# Side-chain changes in a nanobody designed against an Endozoicomonas helicase

The target was a helicase from Endozoicomonas, possibly a single domain of it: MKFRMLLWILGQMMKRASKKSAAFQKTLKDQNLTFQLSSKDGVARHFVVKDEKVYPKSGTTSEPTFELSFSSAKKGFEILTAKKSQVAFMKGVQEKDIIASGDLSKIMWFQSMTAAMKR

The starting binder was a nanobody, numbered sequentially along its chain: QVQLQESGGGLVQAGGSLRLSCKASGITFKDFITTWYRQAPGKERELVALIWPNGSTDTVDSVKGRFTISRDNVQNTVYLEMNNLKPEDTAVYYCNAYDFTSRKSYWGQGTQVTVSS

Computed backbone of the complex, before any changes:
């Protein structure tokens, strides 16, 4: 249940940051994409980014711009909350706890967006 | 044909420093996530440090503040600057380039680092 709650909270944080954070707003400029965060054990949310806004949506979408699929909800929670997030991410990819798919150049955008959200 | 070649390993006393280099041919490092791994005798290979195409870096806690990864795009070379070396840093160090689009990894042959007390 922790991972499902975390994805919902991330969506609320993105919505708030889109209204309140200049740094986060800059990351949304000229972006038109949908990204999906999911786990193999059935947790999923997708996030529509357009018109300098973020629209979190429950469940999966058929063709996200990119997706990060975690091997389990537990792994998804551990990786997304890790202190050394980039190390945890790459270790997850190496150990096949994360499968990244779609337009993977947008993963660099995702990193920048999430960093701006935490400022 | 893709080749990654590590260099700069050797024997050093505890507290010393080394700089490892990984030079690539057949790929351009700035398009890859580049990672240094190490493997001590009898242990599994472990991630040490990484650098993203955009230049962002991270390191594992055991080397925090002692190791720095960097990239020279002109020389197409990635470095691992290792300071305040400890005997537990003794290992073969490997560089790896990972491409998310093709999901291919390229590995170097490794370079030995030995830290004596």
């Amino acid at each position: 249940m922790k991972f499902r709650m975390l994805l919902w909270i991330l969506g609320q944080m993105m919505k708030r940051a889109s209204k309140k954070s200049a740094a986060f707003q800059k990351t949304l400029k000229d972006q038109n994409l949908t990204f999906q965060l999911s786990s193999k054990d059935g947790v999923a949310r997708h996030f529509v980014v357009k018109d300098e806004k973020v629209y979190p949506k429950s469940g999966t979408t058929s063709e996200p711009t990119f997706e990060l699929s975690f091997s389990s909800a537990k792994k998804g929670f551990e990786i997304l909350t890790a202190k050394k997030s980039q190390v945890a991410f790459m270790k997850g990819v190496q150990e096949k706890d994360i499968i990244a798919s779609g337009d993977l150049s947008k993963i660099m955008w995702f990193q920048s967006m999430t960093a701006a959200m935490k400022r | 044909q893709v080749q990654l070649q590590e260099s700069g390993g050797g024997l050093v006393q505890a507290g010393g420093s080394l700089r490892l280099s990984c030079k690539a041919s057949g790929i351009t490092f700035k398009d890859f996530i580049t990672t240094w791994y190490r493997q001590a005798p009898g242990k599994e290979r472990e991630l040490v440090a990484l650098i993203w195409p955009n230049g962002s870096t991270d390191t594992v806690d055991s080397v925090k503040g002692r190791f720095t990864i960097s990239r020279d795009n002109v020389q197409n070379t990635v470095y691992l600057e290792m300071n305040n070396l400890k005997p537990e840093d003794t290992a073969v160090y490997y560089c790896n380039a990972y491409d998310f689009t093709s999901r291919k990894s390229y590995w170097g042959q490794g370079t030995q680092v030995t830290v004596s007390s």

All structures and binding effects described here are model predictions, and none was measured experimentally.

## The CDR loops and the target's helices

Round 1 combined W52S in CDR2 with F100I in CDR3, and the variant was predicted to bind more weakly than the starting design, which remained the baseline. W52 had hydrogen-bonded to target Q86 and lain against F89, I107, M108 and Q111. Serine kept the bond but none of the packing. I100 still met target F89 but exchanged V93 for I107. The loss of aromatic surface was a likely cause, although its division between the two sites was unknown.

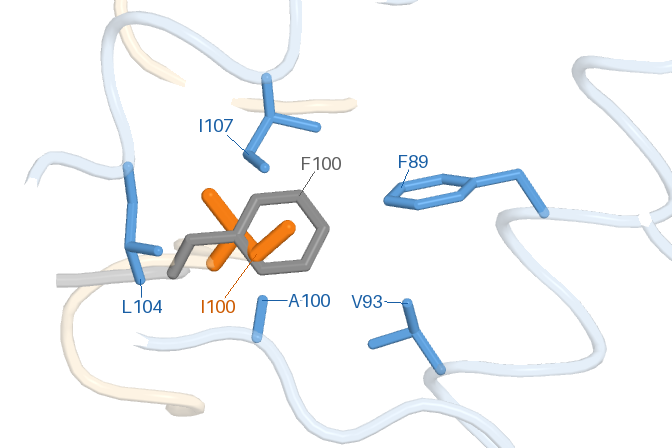
Close-up of F100I with target F89, V93, A100, L104 and I107, showing the old side chain in gray, the new one in orange and the target's residues in blue. Dashes in these pictures mark polar contacts in a single prediction; the text goes by what most predictions agree on, which may be fewer bonds.

In round 2, W52M left predicted binding about the same and was not adopted. Methionine rested against target Q86, M108 and Q111, giving up the hydrogen bond and the contacts with F89 and I107. A long, flexible side chain apparently covered enough of this surface to stand in for the indole ring.

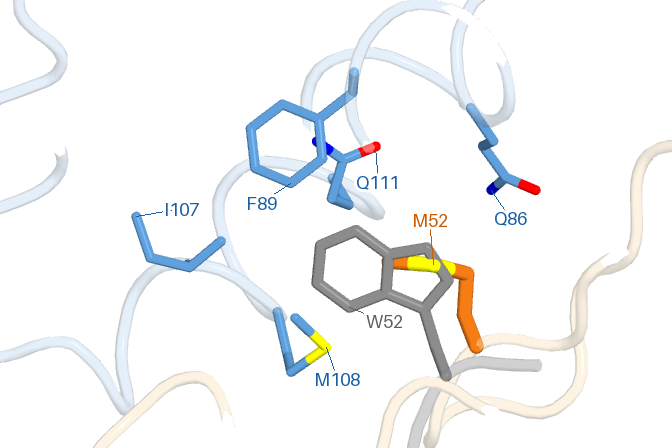
W52M with target Q86, F89, I107, M108 and Q111.

Round 3 paired I33Y in CDR1 with D58Y in CDR2 and was predicted to impair binding severely. I33 had touched target M90. D58 had lain along target K84, Q86 and V87, forming a salt bridge with K84 and hydrogen bonds to the backbone of Q86 and V87. The variant could not be placed reliably on the target, so its contacts were unknown. Removal of the carboxylate was one plausible cause, and crowding by either tyrosine was another.

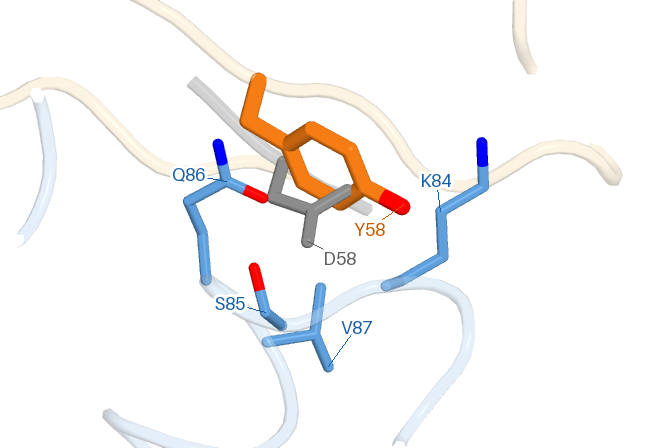
D58Y with target K84, S85, Q86 and V87.

The CDR1 change T35S, in round 4, had little effect on predicted binding and was set aside. T35 had made no consistent contact, and serine only grazed target M90. Elsewhere, binder D58 no longer rested against target K84, while binder K64 lost an unfavorable proximity to the similarly charged target K83. These small shifts may have offset each other.

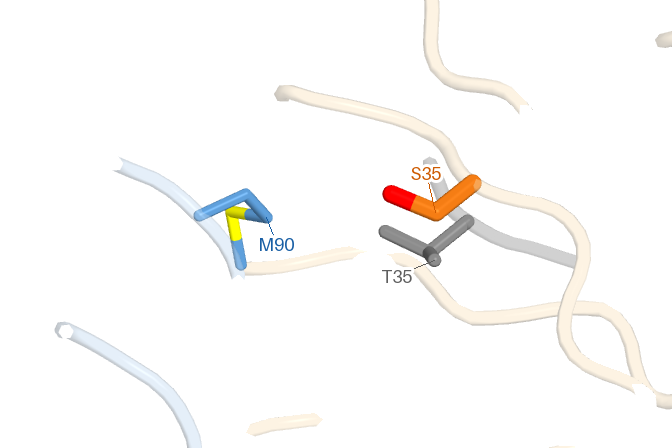
T35S with target M90.

Predicted binding was also essentially unchanged by S56A in round 5, and the baseline stood. This CDR2 serine had hydrogen-bonded to target Q111, whereas alanine made no lasting contact. The bond evidently contributed little, as is common when water can satisfy the same polar groups.

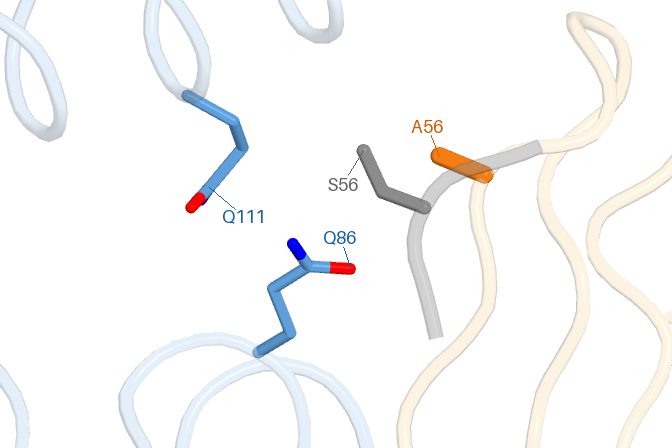
S56A with target Q86 and Q111.

With F100W and R103I together in CDR3, the round 6 variant was predicted to bind more weakly. Tryptophan retained the contacts with target F89 and V93 and added A100 and I107. Isoleucine leaned on target L104 but could not reproduce the hydrogen bond from R103 to the backbone of target A100. Binder K64 again lost its proximity to target K83. Extra nonpolar contact was therefore insufficient, perhaps because the lost bond mattered more or the larger ring fitted less well.

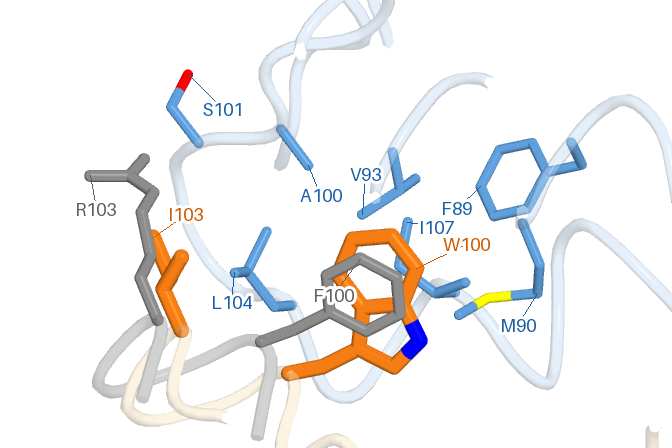
F100W and R103I with target F89, M90, V93, A100, S101, L104 and I107.

## CDR2 and the target surface around Q86

In round 7, D58W alone was predicted to impair binding severely, and no dependable model of the complex emerged. This time the effect belonged to binder position 58 itself. The aspartate had sat where the target's K84 loop enters a helix. The first turn of a helix exposes backbone NH groups that suit a carboxylate, and a bulky, neutral indole presumably could neither accept their hydrogen bonds nor fit the same space.

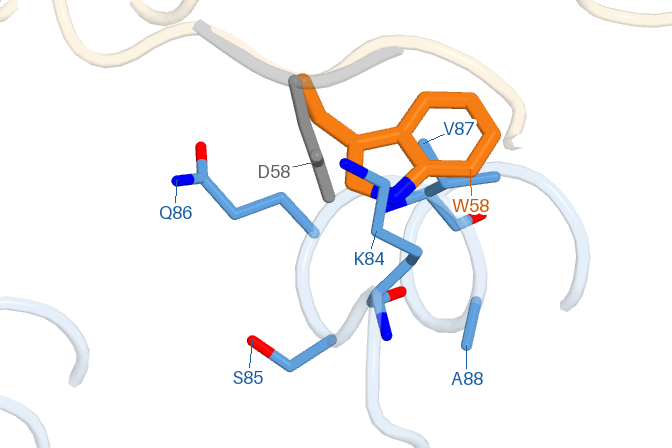
D58W laid onto the earlier design's pose, with target K84, S85, Q86, V87 and A88.

Round 8 introduced D58E, which was predicted to bind more tightly and became the baseline. Glutamate kept the packing against target K84, Q86 and V87 and extended the backbone hydrogen bonding from Q86 and V87 to include S85. The salt bridge to K84 passed from position 58 to the binder's framework residue D61. The extra methylene probably let the carboxylate cap the helix more fully while the lysine still found an acidic partner.

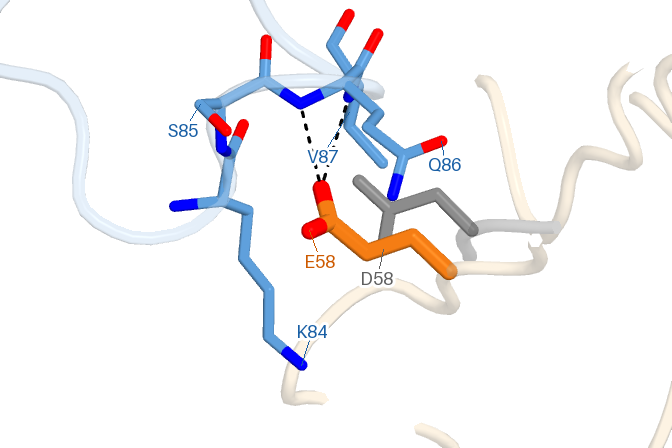
D58E with target K84, S85, Q86 and V87.

W52L, tested in round 9, was predicted to impair binding and was dropped. Of the target surface covered by tryptophan, leucine reached only M108, and the bond to Q86 disappeared. Binder S56 also lost a hydrogen bond to target Q86, and binder F100 lost contact with L104. Since methionine had been tolerated on the earlier baseline, hydrophobicity alone seemed insufficient here, and the shorter, branched leucine probably lacked the necessary reach.

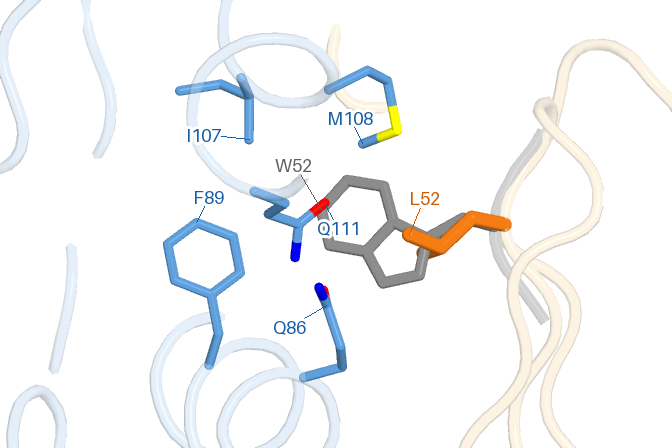
W52L with target Q86, F89, I107, M108 and Q111.

The round 10 variant, carrying E58G and F100L, was predicted to bind far more weakly. Its position on the target was too uncertain for contacts to be assigned. Glycine removed the side chain that had bonded to the backbone of target S85 through V87, while leucine replaced a ring that had touched target F89, V93, L104 and I107. Either loss could have contributed.

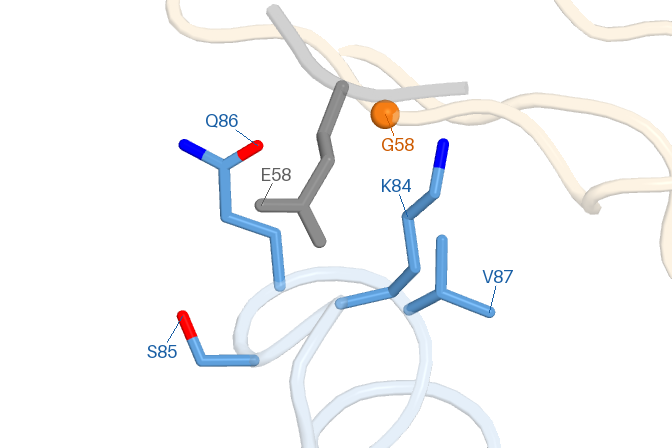
E58G with target K84, S85, Q86 and V87.

Round 11 combined the CDR2 changes N54L and E58T, again with a large predicted loss of binding and no trustworthy binding arrangement. N54 had hydrogen-bonded to target Q111 and S112, which a leucine side chain cannot do. Threonine is polar, but shorter than glutamate and uncharged. The changes were not separated, although the result agreed with a need for an acid at binder position 58.

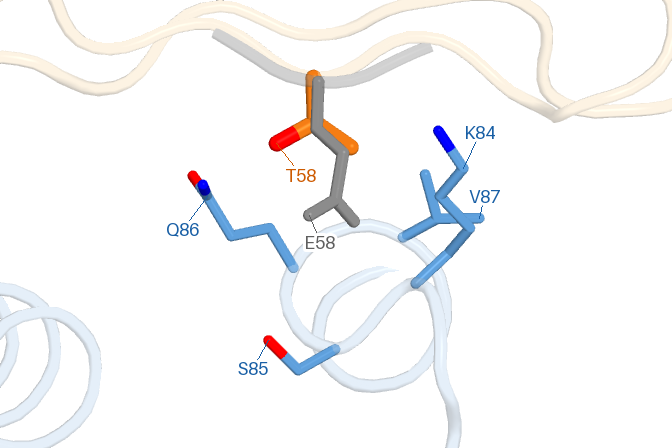
E58T laid onto the earlier design's pose, with target K84, S85, Q86 and V87.

## The binder around target M90 and L104

In round 12, I33V in CDR1 and T101V in CDR3 were together predicted to improve binding, and both entered the baseline. V33 preserved the contact with target M90. T101 had only brushed target L104, whereas V101 settled against S105. Binder W52 gained contact with target M90 and binder R103 with L104, while F100 lost L104. These modest changes may have let the neighboring side chains seat better, but neither valine could be credited alone.

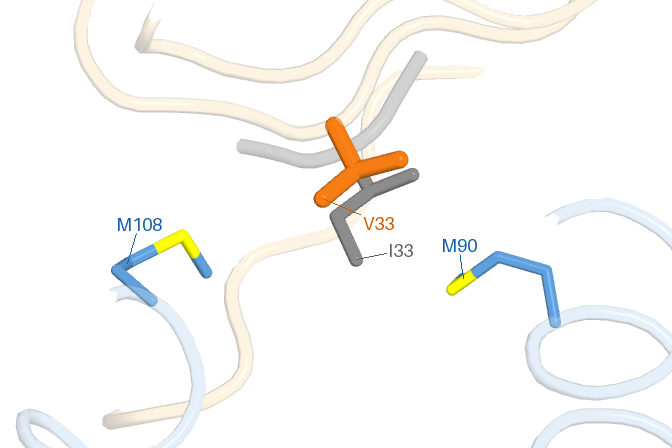
I33V with target M90 and M108.

The CDR3 pair V101H and R103Y was predicted to bind more weakly in round 13 and was not kept. Histidine still met target S105 and tyrosine still met L104, but the hydrogen bond to the backbone of target A100 was gone. As in round 6, loss of that bond accompanied a poorer prediction, although the second change again prevented a firm assignment.

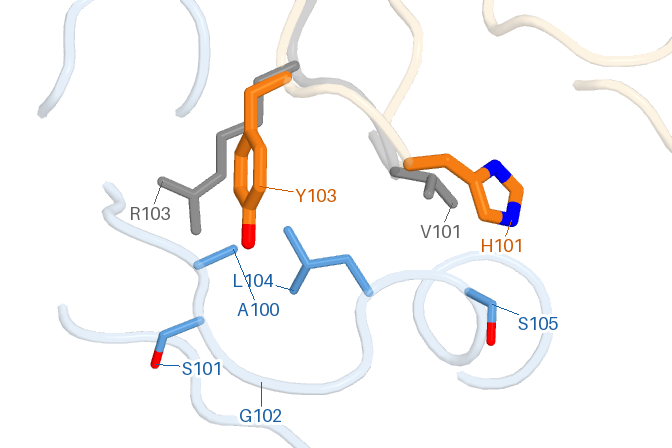
R103Y and V101H with target A100, S101, G102, L104 and S105.

Round 14 brought together W52S and F100L, which were predicted to impair binding greatly. Serine again kept only the bond to target Q86. F100 had by then been touching target F89, M90, V93, I107 and M108, of which leucine retained just F89. Binder N54 also lost its bonds to target Q111 and S112, and S56 its bond to Q111. Removing both rings seemed to hollow out the nonpolar center and loosen the polar contacts beside it.

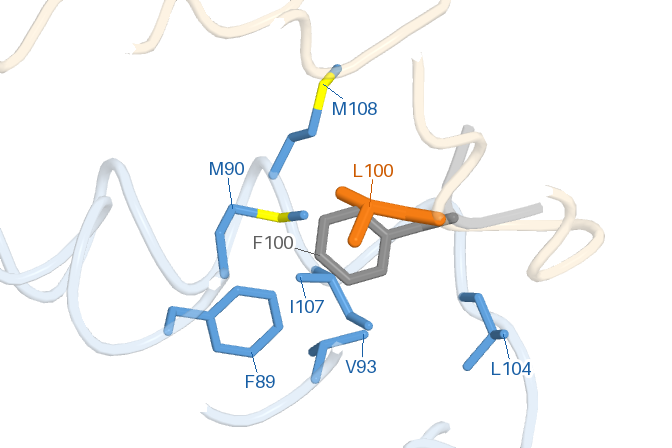
F100L with target F89, M90, V93, L104, I107 and M108.

Much weaker binding was likewise predicted in round 15, for T59F in CDR2 with F100L. Position 59 kept its hydrogen bond to target K84, which used the binder's backbone and so needed no particular side chain. L100 reached only target I107. Binder W52 lost target M90 and V60 lost V87, while N54 gained M108. The shrunken contact at position 100 offered the most direct explanation, though F59 might have disturbed its neighbors too.

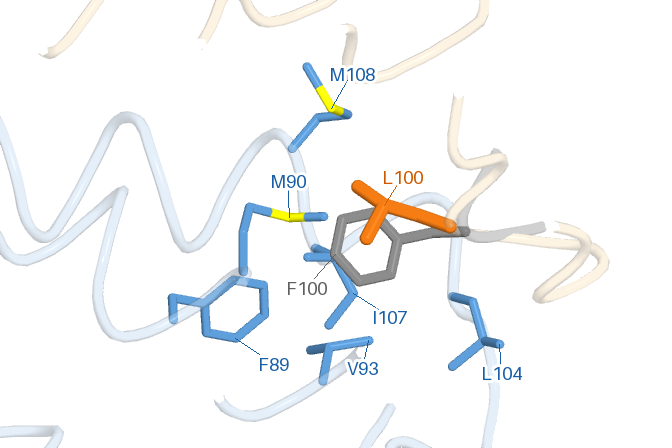
F100L with target F89, M90, V93, L104, I107 and M108.

In round 16, V33F with R103K was predicted to bind far more weakly. Phenylalanine still touched target M90, and lysine kept the bond to the target A100 backbone but lost L104. In CDR2, W52 gained packing against target Q86 and lost M90, while N54 traded its bonds to Q111 and S112 for contact with M108. The larger residue at 33 may have displaced CDR2, but an effect of lysine could not be excluded. Retaining the A100 bond was not enough.

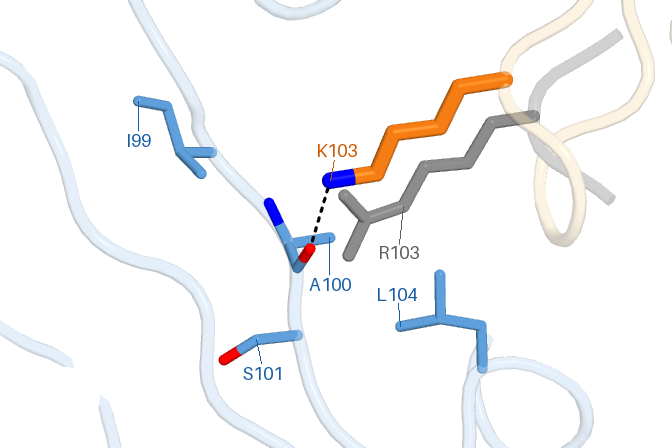
R103K with target I99, A100, S101 and L104.

The single CDR3 change D99P was predicted to impair binding in round 17, leaving the baseline in place. Aspartate had had no persistent partner on the target, and proline made only glancing contact with M108. However, the binder's framework residue Y37 lost both its hydrogen bond and its packing with target Q94. Proline restricts the backbone and lacks an amide hydrogen, so it may have acted indirectly by reshaping the loop.

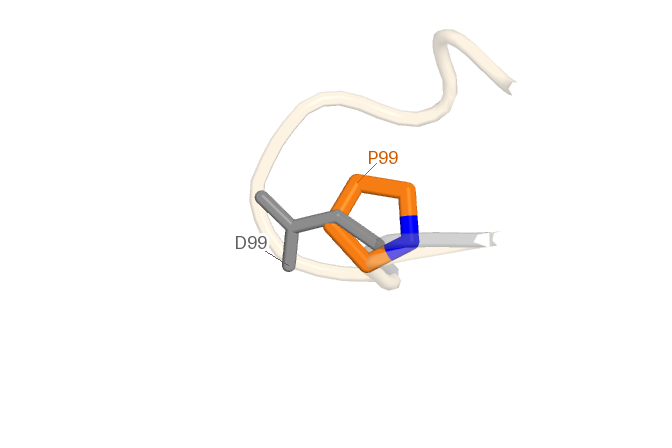
D99P, with no target residue close enough to be drawn.

Round 18 combined L50V in CDR2 with Y98R in CDR3, was predicted to improve binding and was adopted. Valine kept contact with target Q86 but withdrew from V87 and M90. Arginine left M90, stayed against V93 and hydrogen-bonded to target Q94, while binder Y37 lost its bond to that residue. Binder T35 and L47 gained contact with target M90, and V33 with M108. The pair may have let M90 settle among other binder residues while giving Q94 a new partner, but the individual contributions were unresolved.

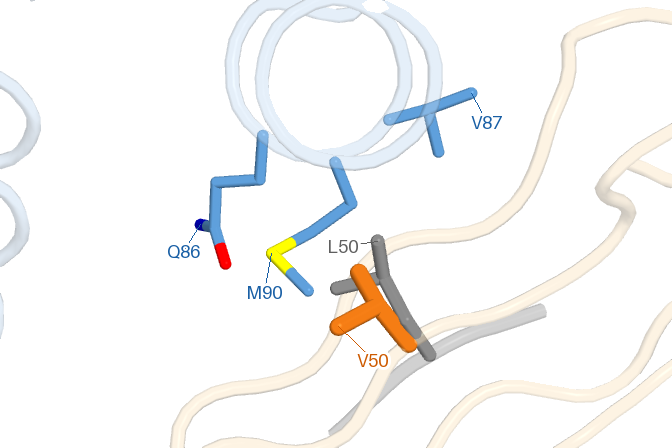
L50V with target Q86, V87 and M90.

## The interface as a whole

The round 18 design was the best overall, carrying I33V, L50V, D58E, Y98R and T101V. It was predicted to bind far more tightly than the starting nanobody, with a confidently modelled interface.

Its sequence was: QVQLQESGGGLVQAGGSLRLSCKASGITFKDFVTTWYRQAPGKERELVAVIWPNGSTETVDSVKGRFTISRDNVQNTVYLEMNNLKPEDTAVYYCNARDFVSRKSYWGQGTQVTVSS

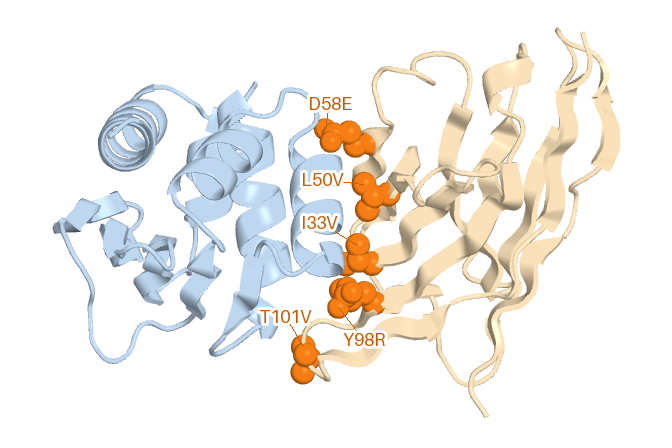
The final complex, with the target in pale blue, the binder in pale orange and the side chains that differ from the start as orange spheres.

The predictions favored an acid at binder position 58, preferably glutamate, facing the backbone of target S85 through V87, with binder D61 available to pair with target K84. Every variant lacking this acid lost a reliable fit to the target.

On the target's nonpolar surface of F89, M90, V93, I107 and M108, the predictions favored binder W52 and F100. Methionine was tolerated at 52, whereas leucine was not. All replacements of F100 fared worse, although each came with another change. Compact valines at binder positions 33, 50 and 101 belonged to the favorable pairs, while aromatic residues at 33 or 101 appeared only in unfavorable ones.

Around this center, the favored design used long or polar side chains, with R98 bonding to target Q94, R103 to the A100 backbone and N54 to Q111 and S112. Support for these came only from paired changes, and the hydroxyl of binder S56 appeared dispensable. The predictions argued most clearly against removing the acid at 58, shrinking both central aromatic residues or placing proline at 99.